User: The target is a bacterial MmcQ/YjbR family DNA-binding protein.

Target sequence: MDADAFRRTALEMPDATESAHGRHPDFRVRNKVFATLGYPDAAWGMVKLTPEQQEVVVGAHPEVFRPSTGAWGRGGSTLVRLEALDPATAVSVLRMAWENVTATRRAARPASSARPRTGRP

Starting minibinder: QPMRFSLAEVLARFARAPSRSRELREFVRRGLREARAGGRVDLREAARAVRAYRRAQRTGRPDELEREVREVLRRRPQ

A model of the two together, with the target as the first chain:
Amino acid sequence: MDADAFRRTALEMPDATESAHGRHPDFRVRNKVFATLGYPDAAWGMVKLTPEQQEVVVGAHPEVFRPSTGAWGRGGSTLVRLEALDPATAVSVLRMAWENVTATRRAARPASSARPRTGRP
Amino acid sequence: QPMRFSLAEVLARFARAPSRSRELREFVRRGLREARAGGRVDLREAARAVRAYRRAQRTGRPDELEREVREVLRRRPQ
């Protein structure tokens, strides 16, 4: 598929919005990124999977999926080669990334903890 | 159509780099045999099996993998 088709598929997810940092579109729900476009270059998208989901898709379709570099990749961020991505596969992985964000309700995090001197990134 | 995966192929990747634990290696082999009988699963189900393996690897409790594989296979009559 091309970048426009990937973009449209991402925005079809419920409550999805498009933002951008510099020249790289990102797609968000509840202000959390679940996918991006144009990184590392125009041939690629990215979906935020769990590390376990990443291992499954990279193992099954290494021609389409590869881990992002560094800590992003270790956290499950997964690059998608747009030229090799079919529409049904795109819907499946974009929905999974969207569900990973929306299923994480965050109500369980304590908000009253004292912040460390170094802060959190 | 949604992505479908052979759970046997997913688990076979672990067999190429097995745990040092003999018990965990044996449970992976049993899980693989059951998965070969169960056909294809979706991404969420395949990831559950991977997560169960990683937990069993960390805790040394390999029966969790077998139980999760059976649960995934039981829920797949589509």

Expert: All structures and outcomes here come from computing and comparing models, not from measurement.

User: How does a candidate with G31S and A47G in the binder fare?

Expert: It ranks far higher than the start and becomes the current lead. Position 31, in helix 2, has no stable target contact either way. In helix 3, A47 rests against the target's E52 and Q53, whereas G47 only grazes them and V56. The binder's R54 also gains a salt bridge to target E52. Removing the methyl group may let the helix sit more comfortably, though neither substitution is tested alone.

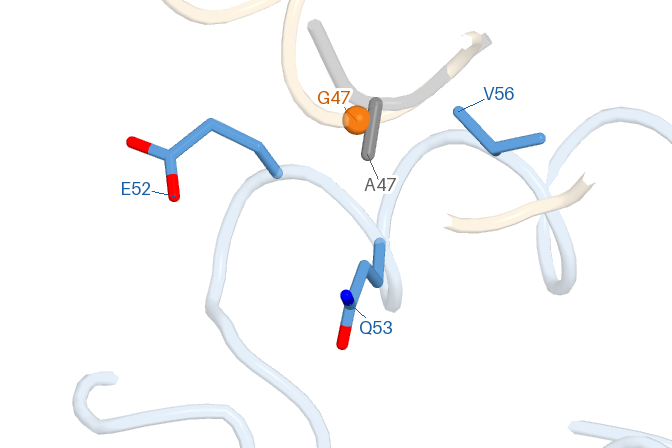
A47G beside target E52, Q53 and V56, with the old side chain gray, the new residue orange and target residues blue. Throughout, dashed lines are the polar contacts of just the one model drawn; the text follows the consensus of the predictions, so the two can differ.

User: What about adding R48E and R74A?

Expert: That is a large predicted loss. Neither position, in helices 3 and 4 respectively, engages the target before or after, yet the bridge from binder R54 to target E52 disappears. Both substitutions make the binder less positive, which may suit this acidic patch poorly.

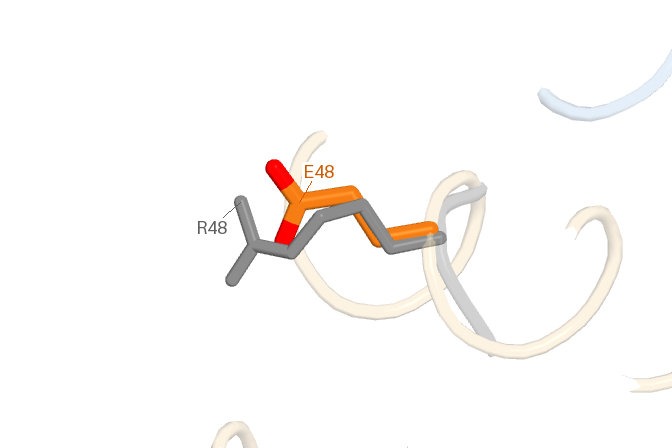
R48E, with no target residue near enough to draw.

User: And R48E paired with A17K?

Expert: This candidate ranks far lower than the current lead. Loop position 17 and position 48 form no lasting target contacts, while the binder's M3 loses its packing against target V57. R48E is common to both losses, which casts suspicion on it without isolating it.

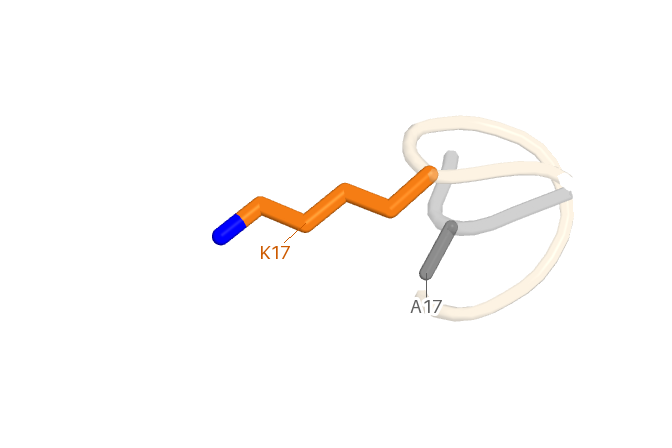
A17K, with no target residue within drawing range.

User: What do Q1L and V50H do?

Expert: They are predicted to be strongly deleterious. In the current lead, the binder's terminal Q1 brushes target A88, and V50 in helix 3 lies against target E52. The candidate has no reliable modelled placement, so its contacts are unknown. A larger, more polar histidine may fit badly where valine sits.

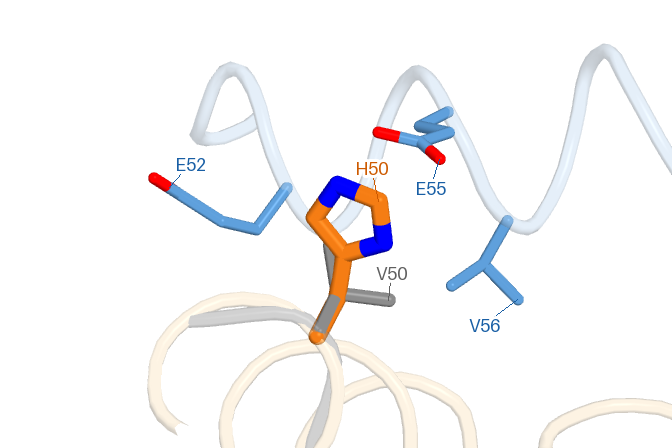
V50H laid onto the current lead's pose, near target E52, E55 and V56.

User: How about P2S with R51P?

Expert: The result is a much poorer predicted binder. The binder's P2, in the opening loop, only skims target S92, but R51 in helix 3 both leans on target E52 and pairs with its charge. No dependable complex emerges for the candidate. Proline removes that positive charge and tends to disrupt helices, making R51P the likelier cause.

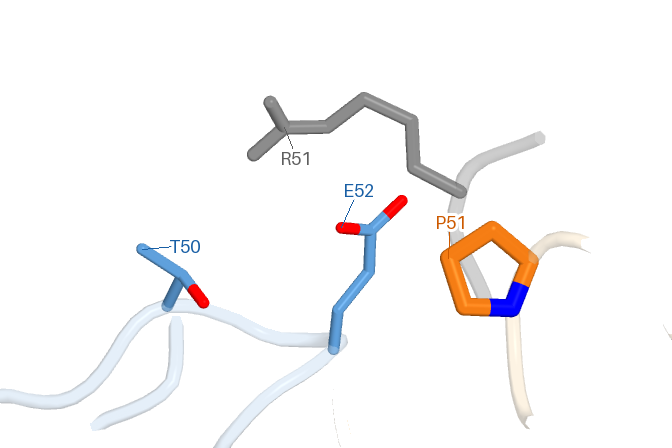
R51P alongside target T50 and E52.

User: What happens with R44K and R54F?

Expert: The pair is computed to be highly unfavorable. Both arginines lie in the binder's helix 3: R44 contacts target M96 and bridges to E99, while R54 bridges to E52 and E55. The candidate cannot be placed with confidence. Lysine keeps the charge with less reach, and phenylalanine cannot form salt bridges, so either could contribute.

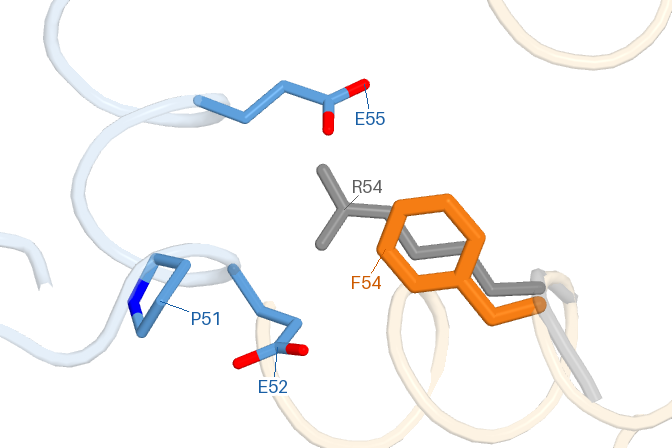
R54F overlaid on the current lead's pose, with target P51, E52 and E55.

User: And F5W together with V50N?

Expert: It ranks far lower. In the current lead, F5 in the binder's opening loop covers the hydrophobic target residues V56 and A60, and V50 meets target E52. How the candidate docks is uncertain. Tryptophan may be too bulky, and asparagine, like histidine earlier, replaces a compact nonpolar side chain with a polar one.

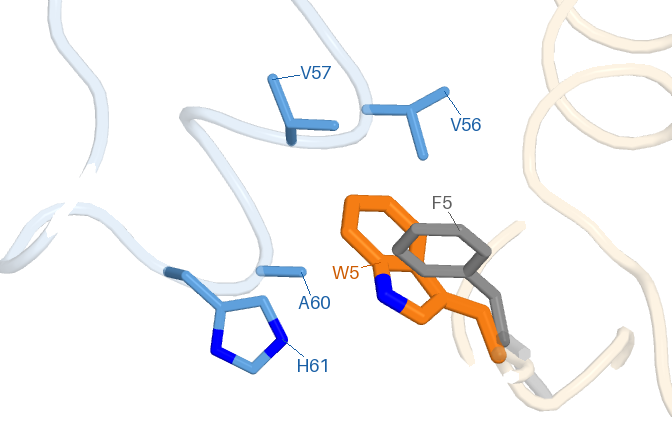
F5W superimposed on the current lead's pose, among target V56, V57, A60 and H61.

User: What comes of P2T and G47V?

Expert: A large predicted loss. The binder's T2 skims target S92 just as proline does. V47 now presses against target Q53, but binder L43 loses its contact with Q53, and binder M3 its packing with target V57 and S92. A branched side chain here may prop the surfaces apart, consistent with the earlier gain when glycine replaces alanine.

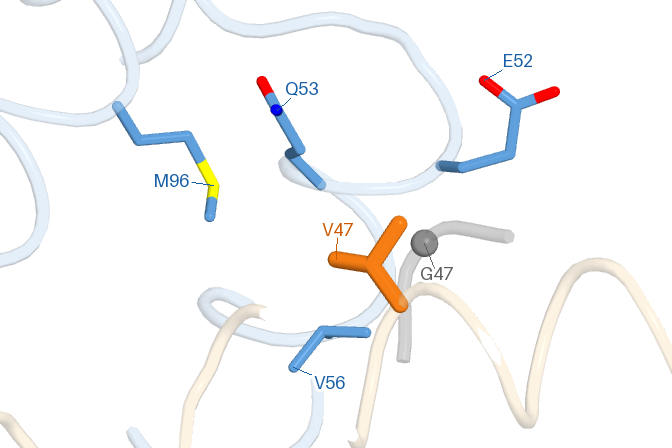
G47V with target E52, Q53, V56 and M96.

User: How do P2H and R44Y compare with the current lead?

Expert: They make a far poorer predicted binder. H2 reaches target A88, and Y44 lies across target S92, R95, M96 and E99, replacing the salt bridge to E99 with a hydrogen bond. The pose shifts: binder M3 settles against target H61, V64 and F65, leaving V57 and S92 and giving up its backbone hydrogen bond to S92. The new packing apparently does not make up for what is lost.

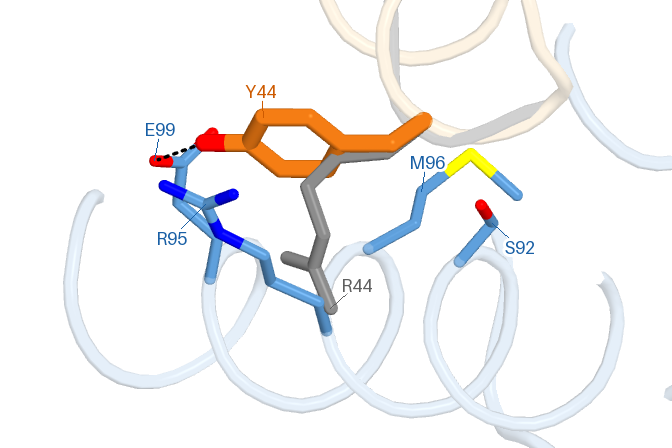
R44Y near target S92, R95, M96 and E99, with the old binder laid onto the new pose.

User: What about P2W and R51Q?

Expert: These are computed to be strongly unfavorable. W2 loses proline's light touch on target S92, and Q51 stays against target E52 but cannot form the salt bridge. The binder also shifts on the target. Added bulk in the loop, the missing charge or both may be responsible.

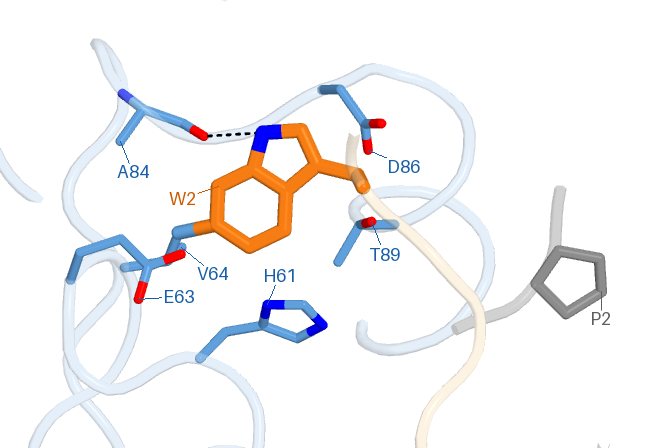
P2W with target H61, E63, V64, A84, D86 and T89, the old binder overlaid on the new pose.

User: What is the effect of R4M and G39H?

Expert: They are predicted to be beneficial, and both join G31S and A47G in the current lead. These binder loop positions have no persistent contact with the target in either form, so the contacts do not explain the gain.

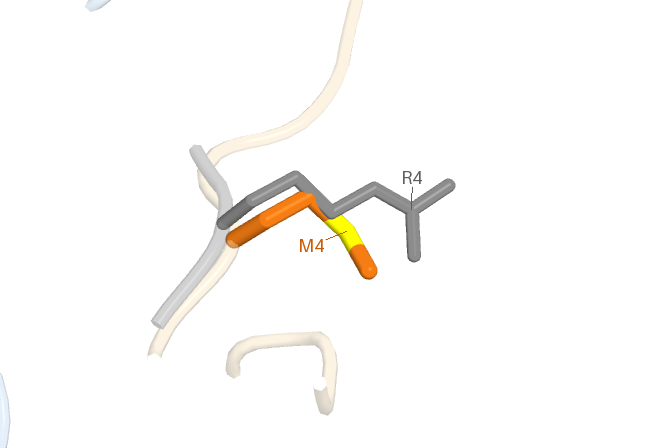
R4M, with no target residue close enough to show.

User: And M3L with R54K?

Expert: The pair is predicted to be about neutral, so the current lead stays. In the opening loop, M3 nestles among target V57, F65, T89 and S92, whereas L3 keeps only the T89 packing and the backbone hydrogen bond to S92. K54 bridges to target E55 but no longer to E52. Preserving the hydrogen bond and the positive charge may be enough here.

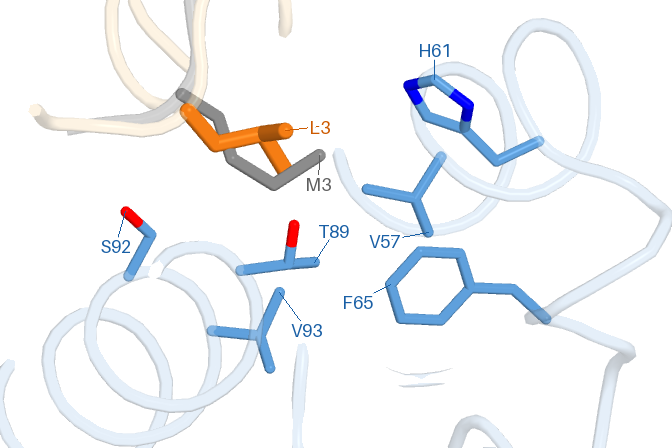
M3L among target V57, H61, F65, T89, S92 and V93.

User: How does a candidate with P2D and L43F do?

Expert: It ranks far lower. D2 gains a salt bridge to target R95. In helix 3, L43 sits against target Q53, V56, V57 and M96, while F43 leaves V56 and adds L49 and V93. These contacts offer no clear reason for the loss, though the rigid ring may fit this hydrophobic patch less well than leucine.

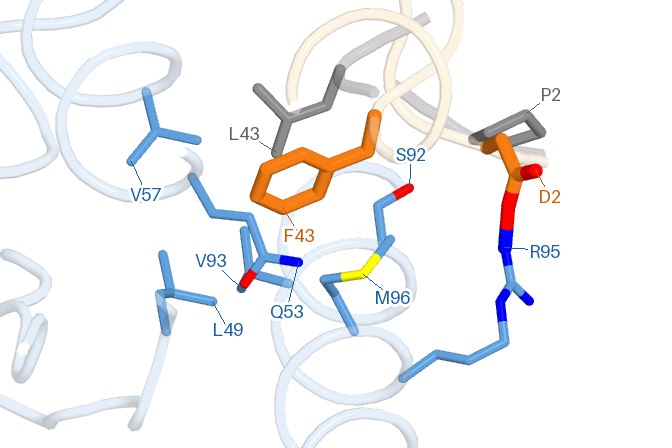
L43F and P2D with target L49, Q53, V57, S92, V93, R95 and M96.

User: What about F5L and L43A?

Expert: Together they are predicted to be severely deleterious. The binder's F5 and L43 both contact target V56 and between them cover V57, A60 and M96. With both made smaller, no trustworthy pose emerges. They probably leave this nonpolar surface poorly filled, though their separate effects are unknown.

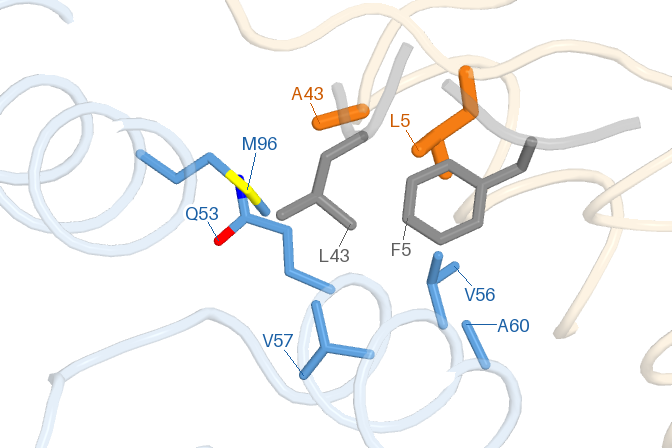
L43A and F5L with target Q53, V56, V57, A60 and M96.

User: What do A17K and S19T do?

Expert: They bring a predicted gain and are carried into the current lead. In the binder's loop, K17 forms a salt bridge to target E55 that alanine cannot, while position 19 remains without a stable contact. The bridge is a plausible contributor, but it is absent when A17K accompanies R48E, so context seems to matter and S19T may share the credit. Binder M3 again loses target V57, suggesting that contact is dispensable.

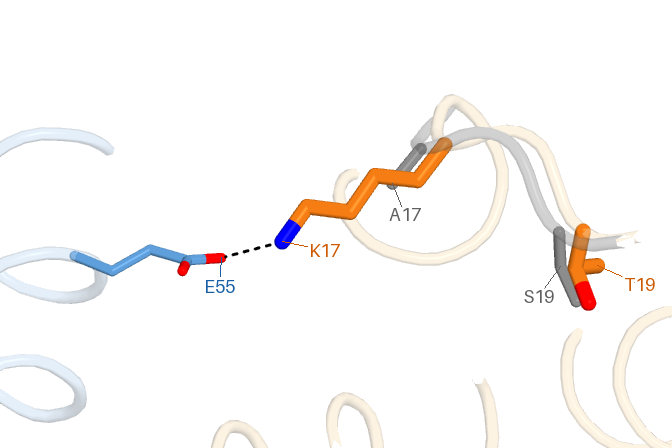
A17K and S19T with target E55.

User: And R13L with R51K?

Expert: This candidate ranks lower and is not kept. In helix 1, R13 touches target G59 and hydrogen-bonds to its backbone, whereas L13 rests against E55 instead. K51 retains arginine's contact with target E52, but binder V50 loses its packing with target E55. Trading a hydrogen bond for a nonpolar group beside an acid may explain the loss, although R51K could contribute.

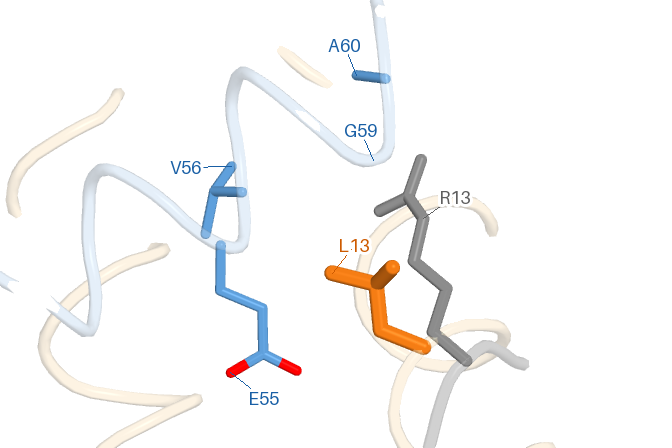
R13L near target E55, V56, G59 and A60.

User: Which design is best overall, and what does this target want from a binder?

Expert: The best carries R4M, A17K, S19T, G31S, G39H and A47G. It ranks far higher than the start, and its interface is confidently predicted.

Final sequence: QPMMFSLAEVLARFARKPTRSRELREFVRRSLREARAGHRVDLREAGRAVRAYRRAQRTGRPDELEREVREVLRRRPQ

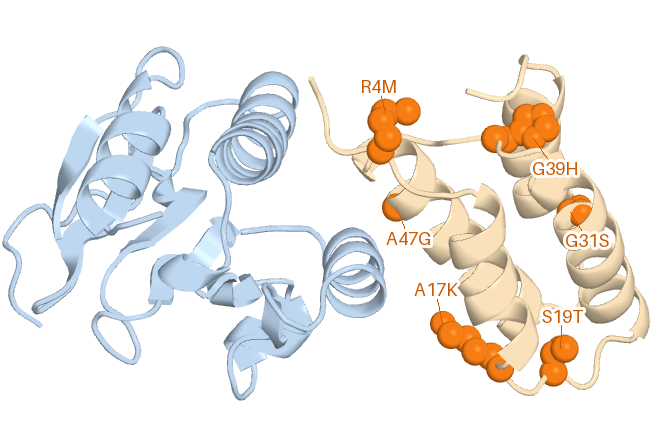
The whole final complex, with the target pale blue, the binder pale orange and side chains that differ from the start as orange spheres.

Because the substitutions come in pairs, preferences at single positions are inferences. The predictions favor a well-fitted hydrophobic center, with the binder's F5, L43 and A46 covering the target surface around V56, V57, A60 and M96. They also favor compact valine at binder position 50 and glycine at 47. Position 3 accepts methionine or leucine, with its backbone hydrogen-bonded to target S92.

Around that center, they favor positive side chains: binder K17, R51 and R54 facing target E52 and E55, R44 paired with target E99, and R13 reaching the backbone of target G59. They disfavor making the binder more acidic, putting proline in helix 3, adding bulk at 47, placing polar residues at 50, resizing F5 or L43, and exchanging R44 or R54 for aromatics. Every candidate that replaces P2 also ranks far lower, so keeping that proline is the cautious choice.